# Reshaping a minibinder for a cyanobacterial kinase

The binder covers a patch of aromatic and other nonpolar side chains, bordered by loops and acidic residues, on a serine/threonine kinase from Cyanophyceae. The sequence shown may be just one domain of that protein.

Target: MSLQREVELKSDAGMDYSKLRDLLKAGKWKEADEETLRVMLAVAKREKEGYLTVEDIDNFPCADLRTIDQLWIKYSDGRFGFSVQKRIYQSLGGTGEYSEKIWEKFGDKVGWRKGSERLLYWMYYSENNITFDKYKAPEGHLPWYYEHLFRGSYWRVSCWVSFGLWCFLSRGDL

Starting binder, 64 residues: KMSFKEFFKKVKEFQEKNPNISEEEFEEFLKKVMKVVRENGYGQKDIKKLLRALEEFDKKIKAQ

Predicted structure:
Amino acid sequence: MSLQREVELKSDAGMDYSKLRDLLKAGKWKEADEETLRVMLAVAKREKEGYLTVEDIDNFPCADLRTIDQLWIKYSDGRFGFSVQKRIYQSLGGTGEYSEKIWEKFGDKVGWRKGSERLLYWMYYSENNITFDKYKAPEGHLPWYYEHLFRGSYWRVSCWVSFGLWCFLSRGDL
Amino acid sequence: KMSFKEFFKKVKEFQEKNPNISEEEFEEFLKKVMKVVRENGYGQKDIKKLLRALEEFDKKIKAQ
């Protein structure tokens, strides 16, 4: 479809995505990333907890998921988005079975970890290590803040993030 | 290589034997769980079942 066609802002949860759209359109990448986390917590009704359970991941509304993803794709000229990250995971050999090695390669590819660092350490990657720039960042680099959704009560066991991320990115509607 | 059914049974047995473990002890248990998952590469349905069980275990620990 033409990049000039507007993204329809569908929501099963009644969320208003116009702020996210306007931030992405303006190239305010950090703010758009923060807004993505905010809307996902709100849609899942997890603002108080600050994280999603496995059930929340499975039940996250399809329309909202697609709207967020389509907005990121459109205004990043296809460089960013959940579906971009899913495609990268699959291109690295990602399957229906969990593989920590593939998730380590994924982290390297999208720029969420560096080199031989164990998967556990990339969950402590601060925003200072994230490039909020469409031209300098690698493909699939953003959104990034939403991975915080998978830290939950298990944040002390950092590999837990990769399980939640895997469950999320494996959704059939991405 | 351990089947998921066998592994999940061991996880539930640990929970039954250790209803009042500390958060530090639970974190150590989670590291062992993650090692088994890493070595065996279970599928998505199995990992979700495991996560749900561990989330319930954590909730009970925090409720005491």

Every structure here is a computed model, and every binding outcome is a prediction rather than a measurement. Each round makes one swap in the running best binder and is judged against it.

## Round 1

Q: Binder Asp58, in helix 3, hydrogen-bonds to target Ser153 and rests against Tyr154. What does glycine in its place do?

A: The swap is predicted to be neutral. Gly58 makes a backbone hydrogen bond to target Tyr154, and binder Lys62 settles against that ring, perhaps compensating. The starting design stays.

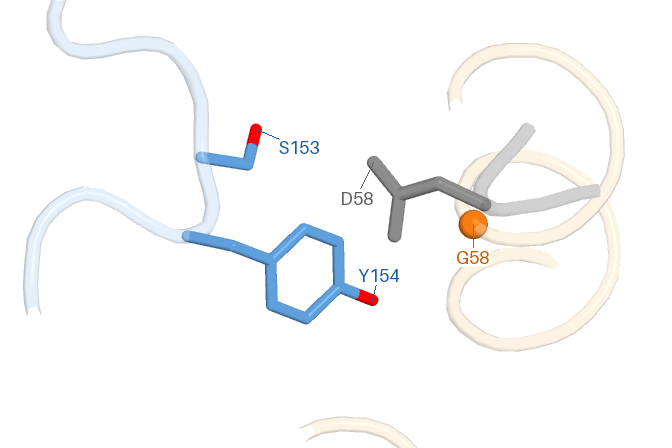
Glycine in place of Asp58 near target Ser153 and Tyr154, with the old side chain gray, the new residue orange and the target blue. The close-ups each come from a single predicted structure, whose polar contacts are dashed; only those that persist from model to model count as bonds in the text.

## Round 2

Q: Binder Glu23, in helix 2, has no lasting target contact. What about tryptophan in its place?

A: Predicted binding is about the same, and Glu23 stays. Trp23 meets target Tyr154 while binder Leu30 loses touch with it, so one contact may simply replace another.

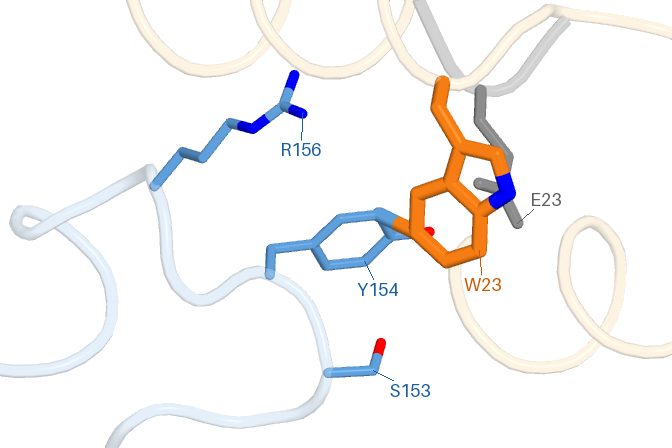
Tryptophan in place of Glu23, with target Ser153, Tyr154 and Arg156.

## Round 3

Q: Binder Leu51, in helix 3, lies against target Val54, Trp160 and Phe163. How does methionine in its place fare?

A: It outperforms leucine in silico and joins the running best. Met51 keeps target Val54 and Phe163, though not Trp160 in this model. Binder Val37 now reaches target Tyr98, and binder Lys62 hydrogen-bonds to target Ser153. The flexible, unbranched side chain may let the helices seat more comfortably.

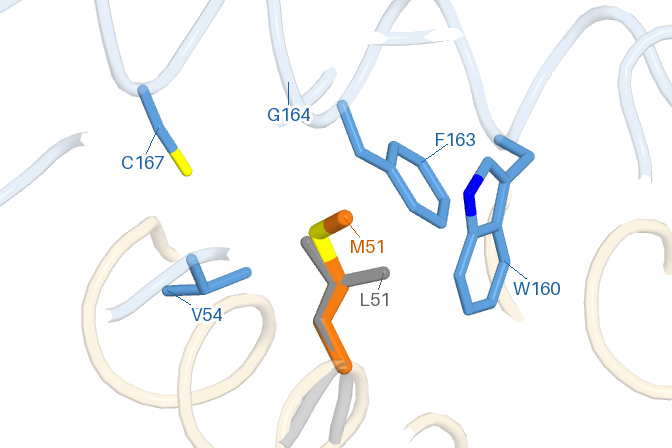
Methionine in place of Leu51, with target Val54, Trp160 and Phe163.

## Round 4

Q: Binder Arg38, in helix 2, touches target Cys159 and forms a salt bridge with Glu100. What follows from glutamate in its place?

A: Predicted binding hardly changes, and Arg38 stays. Glu38 gives up both partners and only grazes target Leu119, suggesting that the bridge contributes little overall.

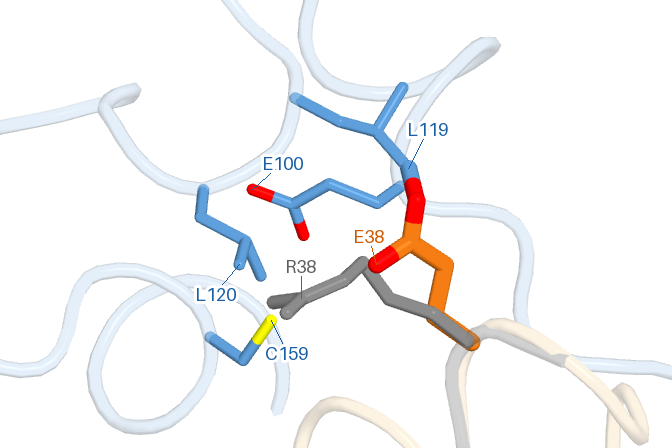
Glutamate in place of Arg38, with target Glu100, Leu119 and Cys159.

## Round 5

Q: Binder Gly43, in the loop before helix 3, brushes target Gly96, Glu97 and Trp166. What does lysine in its place bring?

A: It brings a predicted gain and is carried forward. Lys43 makes the same faint contacts, which do not explain the result. A backbone hydrogen bond forms between binder Gly41 and target Tyr98, while one between binder Gln44 and target Gly96 disappears. A shifted loop, or positive charge near target Glu97, may help.

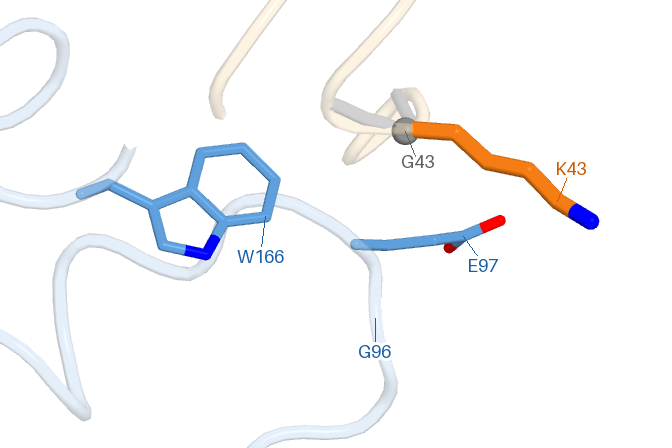
Lysine in place of Gly43, with target Gly96, Glu97 and Trp166.

## Round 6

Q: Binder Lys59, in helix 3, makes no regular target contact. How does glutamate in its place compare?

A: Predicted binding is weaker, so Lys59 stays. Glu59 has no steady partner either, leaving the contacts uninformative. Added negative charge may suit this acid-bordered surface poorly.

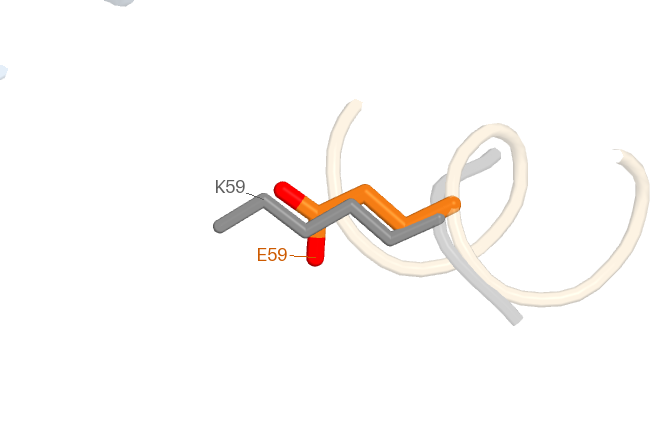
Glutamate in place of Lys59, with no target residue near enough to draw.

## Round 7

Q: Binder Asp58 leans on target Tyr154. With Met51 and Lys43 now present, what does glycine in its place do?

A: This time there is a large predicted loss, and Asp58 stays. Gly58 scarcely reaches target Tyr154, and binder Lys62 loses its hydrogen bond to target Ser153. The compensation seen in round 1 appears to be missing, so a swap's effect can depend on the rest of the design.

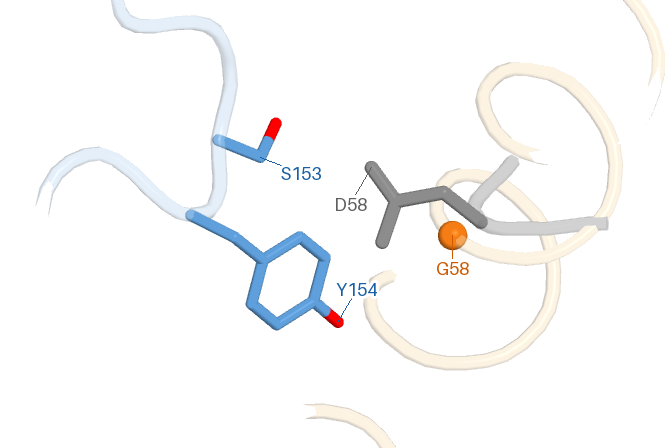
Glycine in place of Asp58, with target Ser153 and Tyr154.

## Round 8

Q: Binder Gln44, early in helix 3, rests on target Trp166 and hydrogen-bonds to its backbone and to Ser170. What about glutamate in its place?

A: The swap is predicted to be strongly deleterious and is dropped. Glu44 still touches target Trp166 and gains a backbone bond to Gly96, but both earlier hydrogen bonds go, as does the link from binder Gly41 to target Tyr98. An unpartnered charge beside an aromatic ring is probably costly.

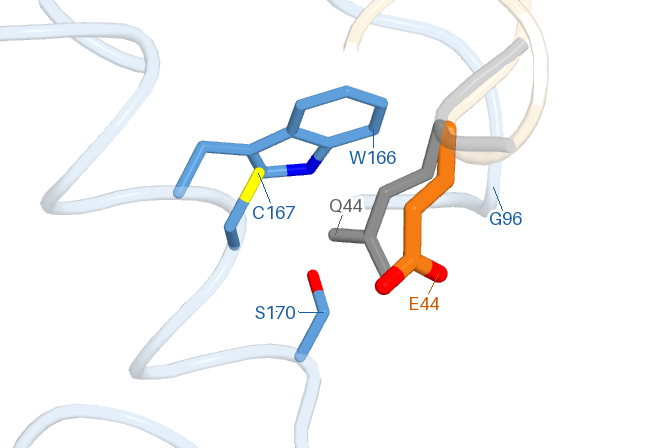
Glutamate in place of Gln44, with target Gly96, Trp166 and Ser170.

## Round 9

Q: How does asparagine fare in place of binder Gln44, with its bonds to target Trp166 and Ser170?

A: It underperforms by a wide margin in silico, and Gln44 stays. Asn44 makes the same contacts as glutamate, and binder Val37 leaves target Tyr98. The shorter amide probably cannot reach glutamine's partners, stranding a polar group on a nonpolar surface.

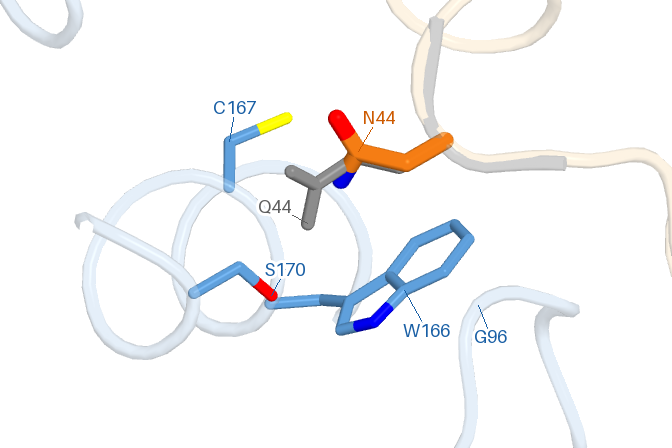
Asparagine in place of Gln44, with target Gly96, Trp166 and Ser170.

## Round 10

Q: Binder Arg52, in helix 3, lies against target Val54. What happens with valine in its place?

A: Predicted binding is much weaker, so Arg52 stays. Val52 still touches target Val54, but the bond from binder Gly41 to target Tyr98 is lost. Valine is a poor helix former and cannot make the salt bridge to target Asp58 that arginine makes in several models; either could matter.

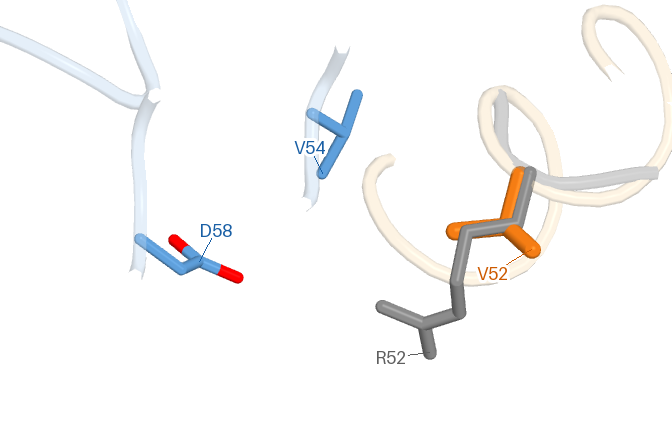
Valine in place of Arg52, with target Val54 and Asp58.

## Round 11

Q: Binder Glu27, in helix 2, touches target Tyr154. What comes of leucine in its place?

A: There is no clear predicted gain or loss, and Glu27 stays. Leu27 touches the same ring, where extra hydrophobicity apparently adds little.

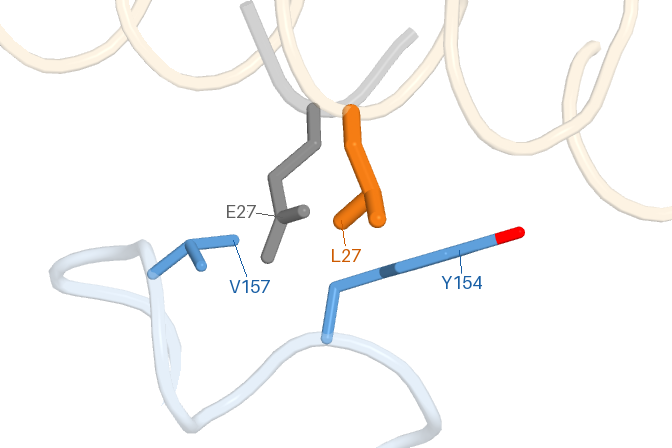
Leucine in place of Glu27, with target Tyr154 and Val157.

## Round 12

Q: Binder Lys1, at the chain's start, forms a salt bridge with target Glu97. What does glutamate in its place do?

A: The result is a predicted loss, and Lys1 stays. Glu1 finds no steady partner, and binder Val37 and Gly41 both let go of target Tyr98. Repulsion from target Glu97 may unsettle this edge.

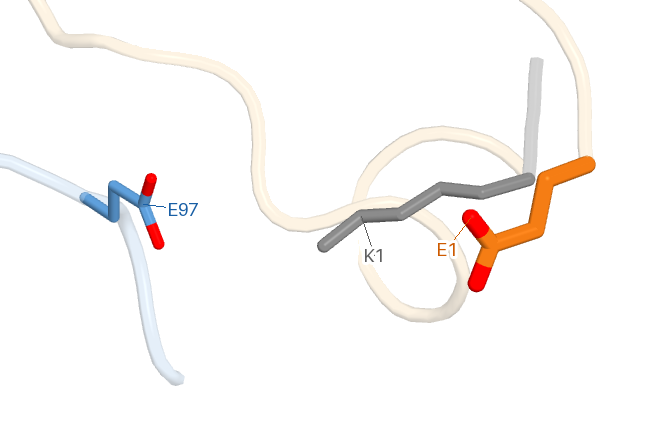
Glutamate in place of Lys1, with target Glu97.

## Round 13

Q: Binder Lys62, late in helix 3, hydrogen-bonds to target Ser153. How does arginine in its place compare?

A: The two perform about equally in silico, and Lys62 stays. Arg62 keeps the bond, so either long, basic donor seems to serve.

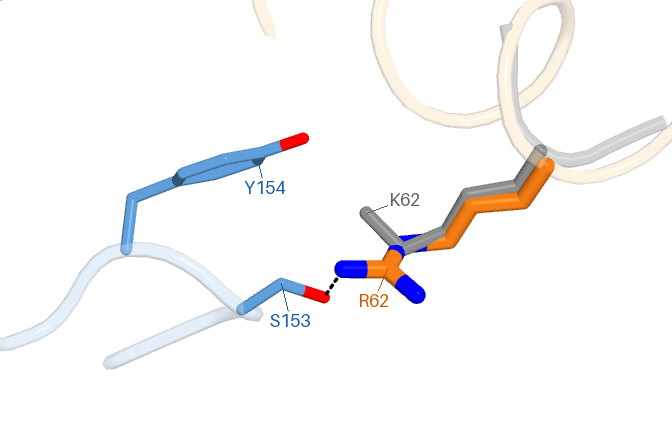
Arginine in place of Lys62, with target Ser153 and Tyr154.

## Round 14

Q: Binder Gln44 still rests on target Trp166 and bonds to its backbone and to Ser170. What about leucine in its place?

A: Predicted binding is stronger, and Leu44 enters the running best. It gives up both hydrogen bonds and nestles against target Trp166 and Cys167. This spot seems to favor nonpolar packing, tolerating a polar group only when that group finds partners, as glutamine's does.

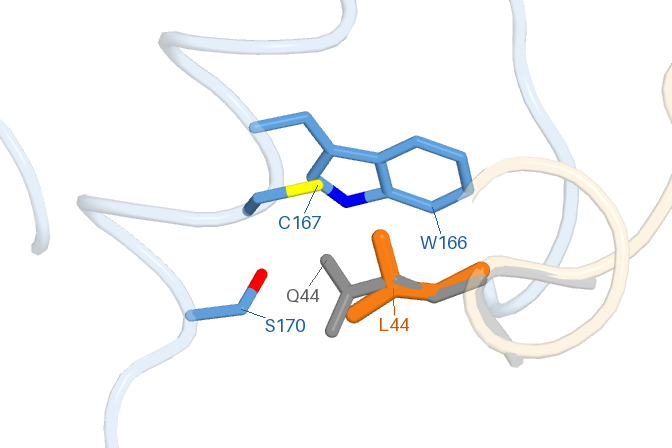
Leucine in place of Gln44, with target Trp166, Cys167 and Ser170.

## Round 15

Q: Binder Met34, in helix 2, contacts target Val157, Cys159, Trp160 and Phe163. What follows from serine in its place?

A: The swap is predicted to be neutral, and Met34 stays. Ser34 retains only target Cys159. The contacts do not explain why shedding so much packing costs so little.

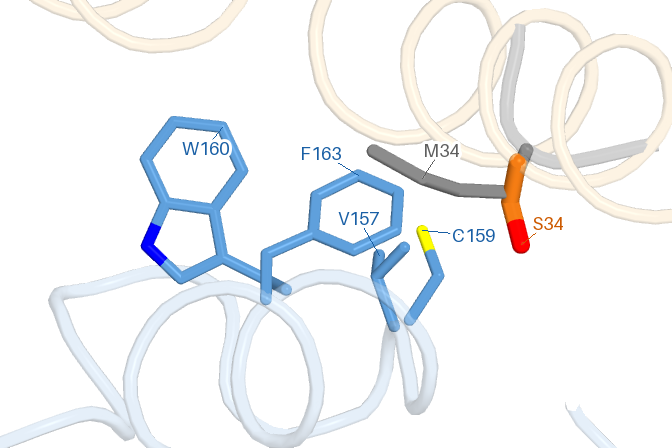
Serine in place of Met34, with target Val157, Cys159, Trp160 and Phe163.

## Round 16

Q: Binder Glu27 now just skims target Arg156 and Val157. What does glycine in its place do?

A: Predicted binding holds level, and Glu27 stays. Gly27 faintly touches target Val157. Together with round 11, this suggests the side chain matters little here.

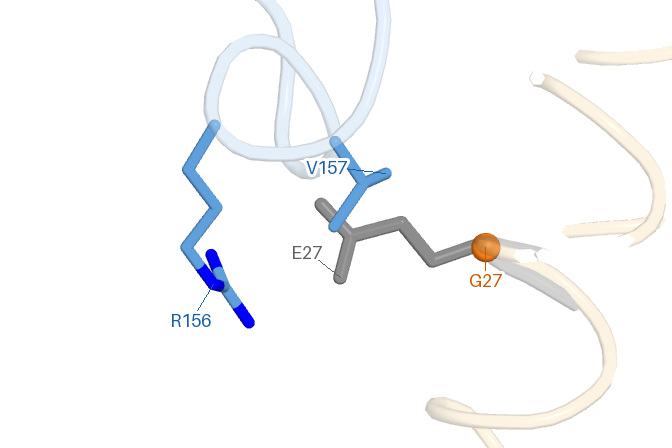
Glycine in place of Glu27, with target Arg156 and Val157.

## Round 17

Q: Binder Val37, in helix 2, sits against target Tyr98 and Phe163. How does asparagine in its place fare?

A: The predicted loss is large, and Val37 stays. Asn37 has no stable contact, and the binder shifts: its Phe26 and Leu30 leave target Tyr154, while its Ile21 and Glu23 meet target Trp155. A polar amide probably cannot replace valine's nonpolar fit against the rings.

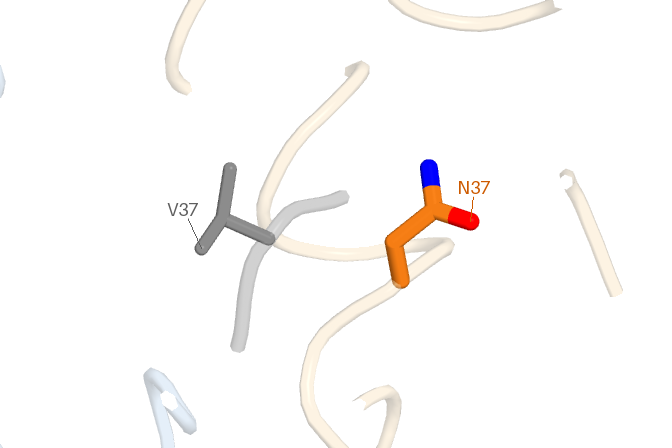
Asparagine in place of Val37, with the two binder models overlaid and no target residue near enough to draw.

## Round 18

Q: Binder Glu55, in helix 3, touches target Thr53 and Trp160 and hydrogen-bonds to the backbone of Val54. What about tyrosine in its place?

A: It underperforms in silico and is dropped. Tyr55 keeps the packing but hydrogen-bonds to target Trp160 instead of Val54, and binder Arg52 pairs with the target's own Glu55. The carboxylate's bond to the backbone is probably worth more than these replacements.

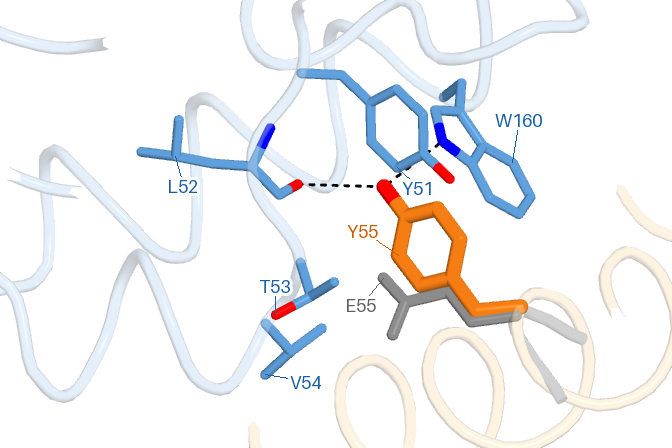
Tyrosine in place of Glu55, with target Thr53, Val54 and Trp160.

## The overall best

The best design carries lysine in place of Gly43, leucine in place of Gln44 and methionine in place of Leu51. Its predicted binding is much stronger than the starting design's, and its interface is modeled with confidence.

Final binder: KMSFKEFFKKVKEFQEKNPNISEEEFEEFLKKVMKVVRENGYKLKDIKKLMRALEEFDKKIKAQ

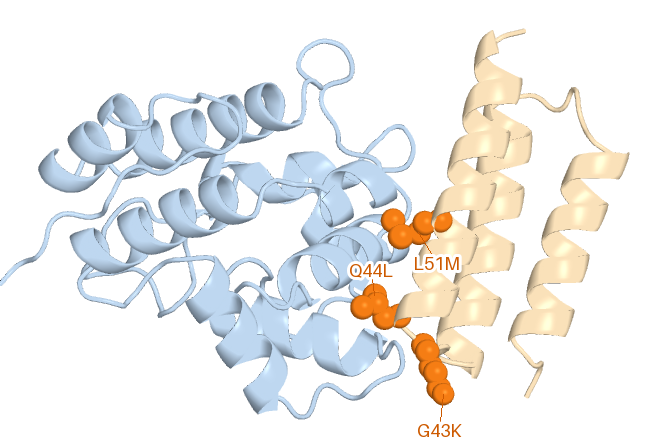
The final complex, with the target pale blue, the binder pale orange and the changed side chains as orange spheres.

## What this target wants

The predictions favor nonpolar side chains over the target's aromatic patch: binder Val37 against target Tyr98 and Phe163, Leu44 against target Trp166 and Cys167, and Met51 against target Val54, Trp160 and Phe163. Binder Phe26, Leu30, Ile47 and Leu54 add packing but are untested.

Around that core, they favor basic residues at binder positions 1, 43, 52 and 59, and glutamate at 55 to bond with the target backbone. Once Met51 and Lys43 are present, they also favor keeping binder Asp58 against target Tyr154. Binder positions 23, 27, 34, 38 and 62 tolerate the swaps tried.

The models argue against asparagine at binder position 37, glutamate or asparagine at 44, valine at 52, tyrosine at 55, glycine at 58 in the improved design, and glutamate at 1 or 59.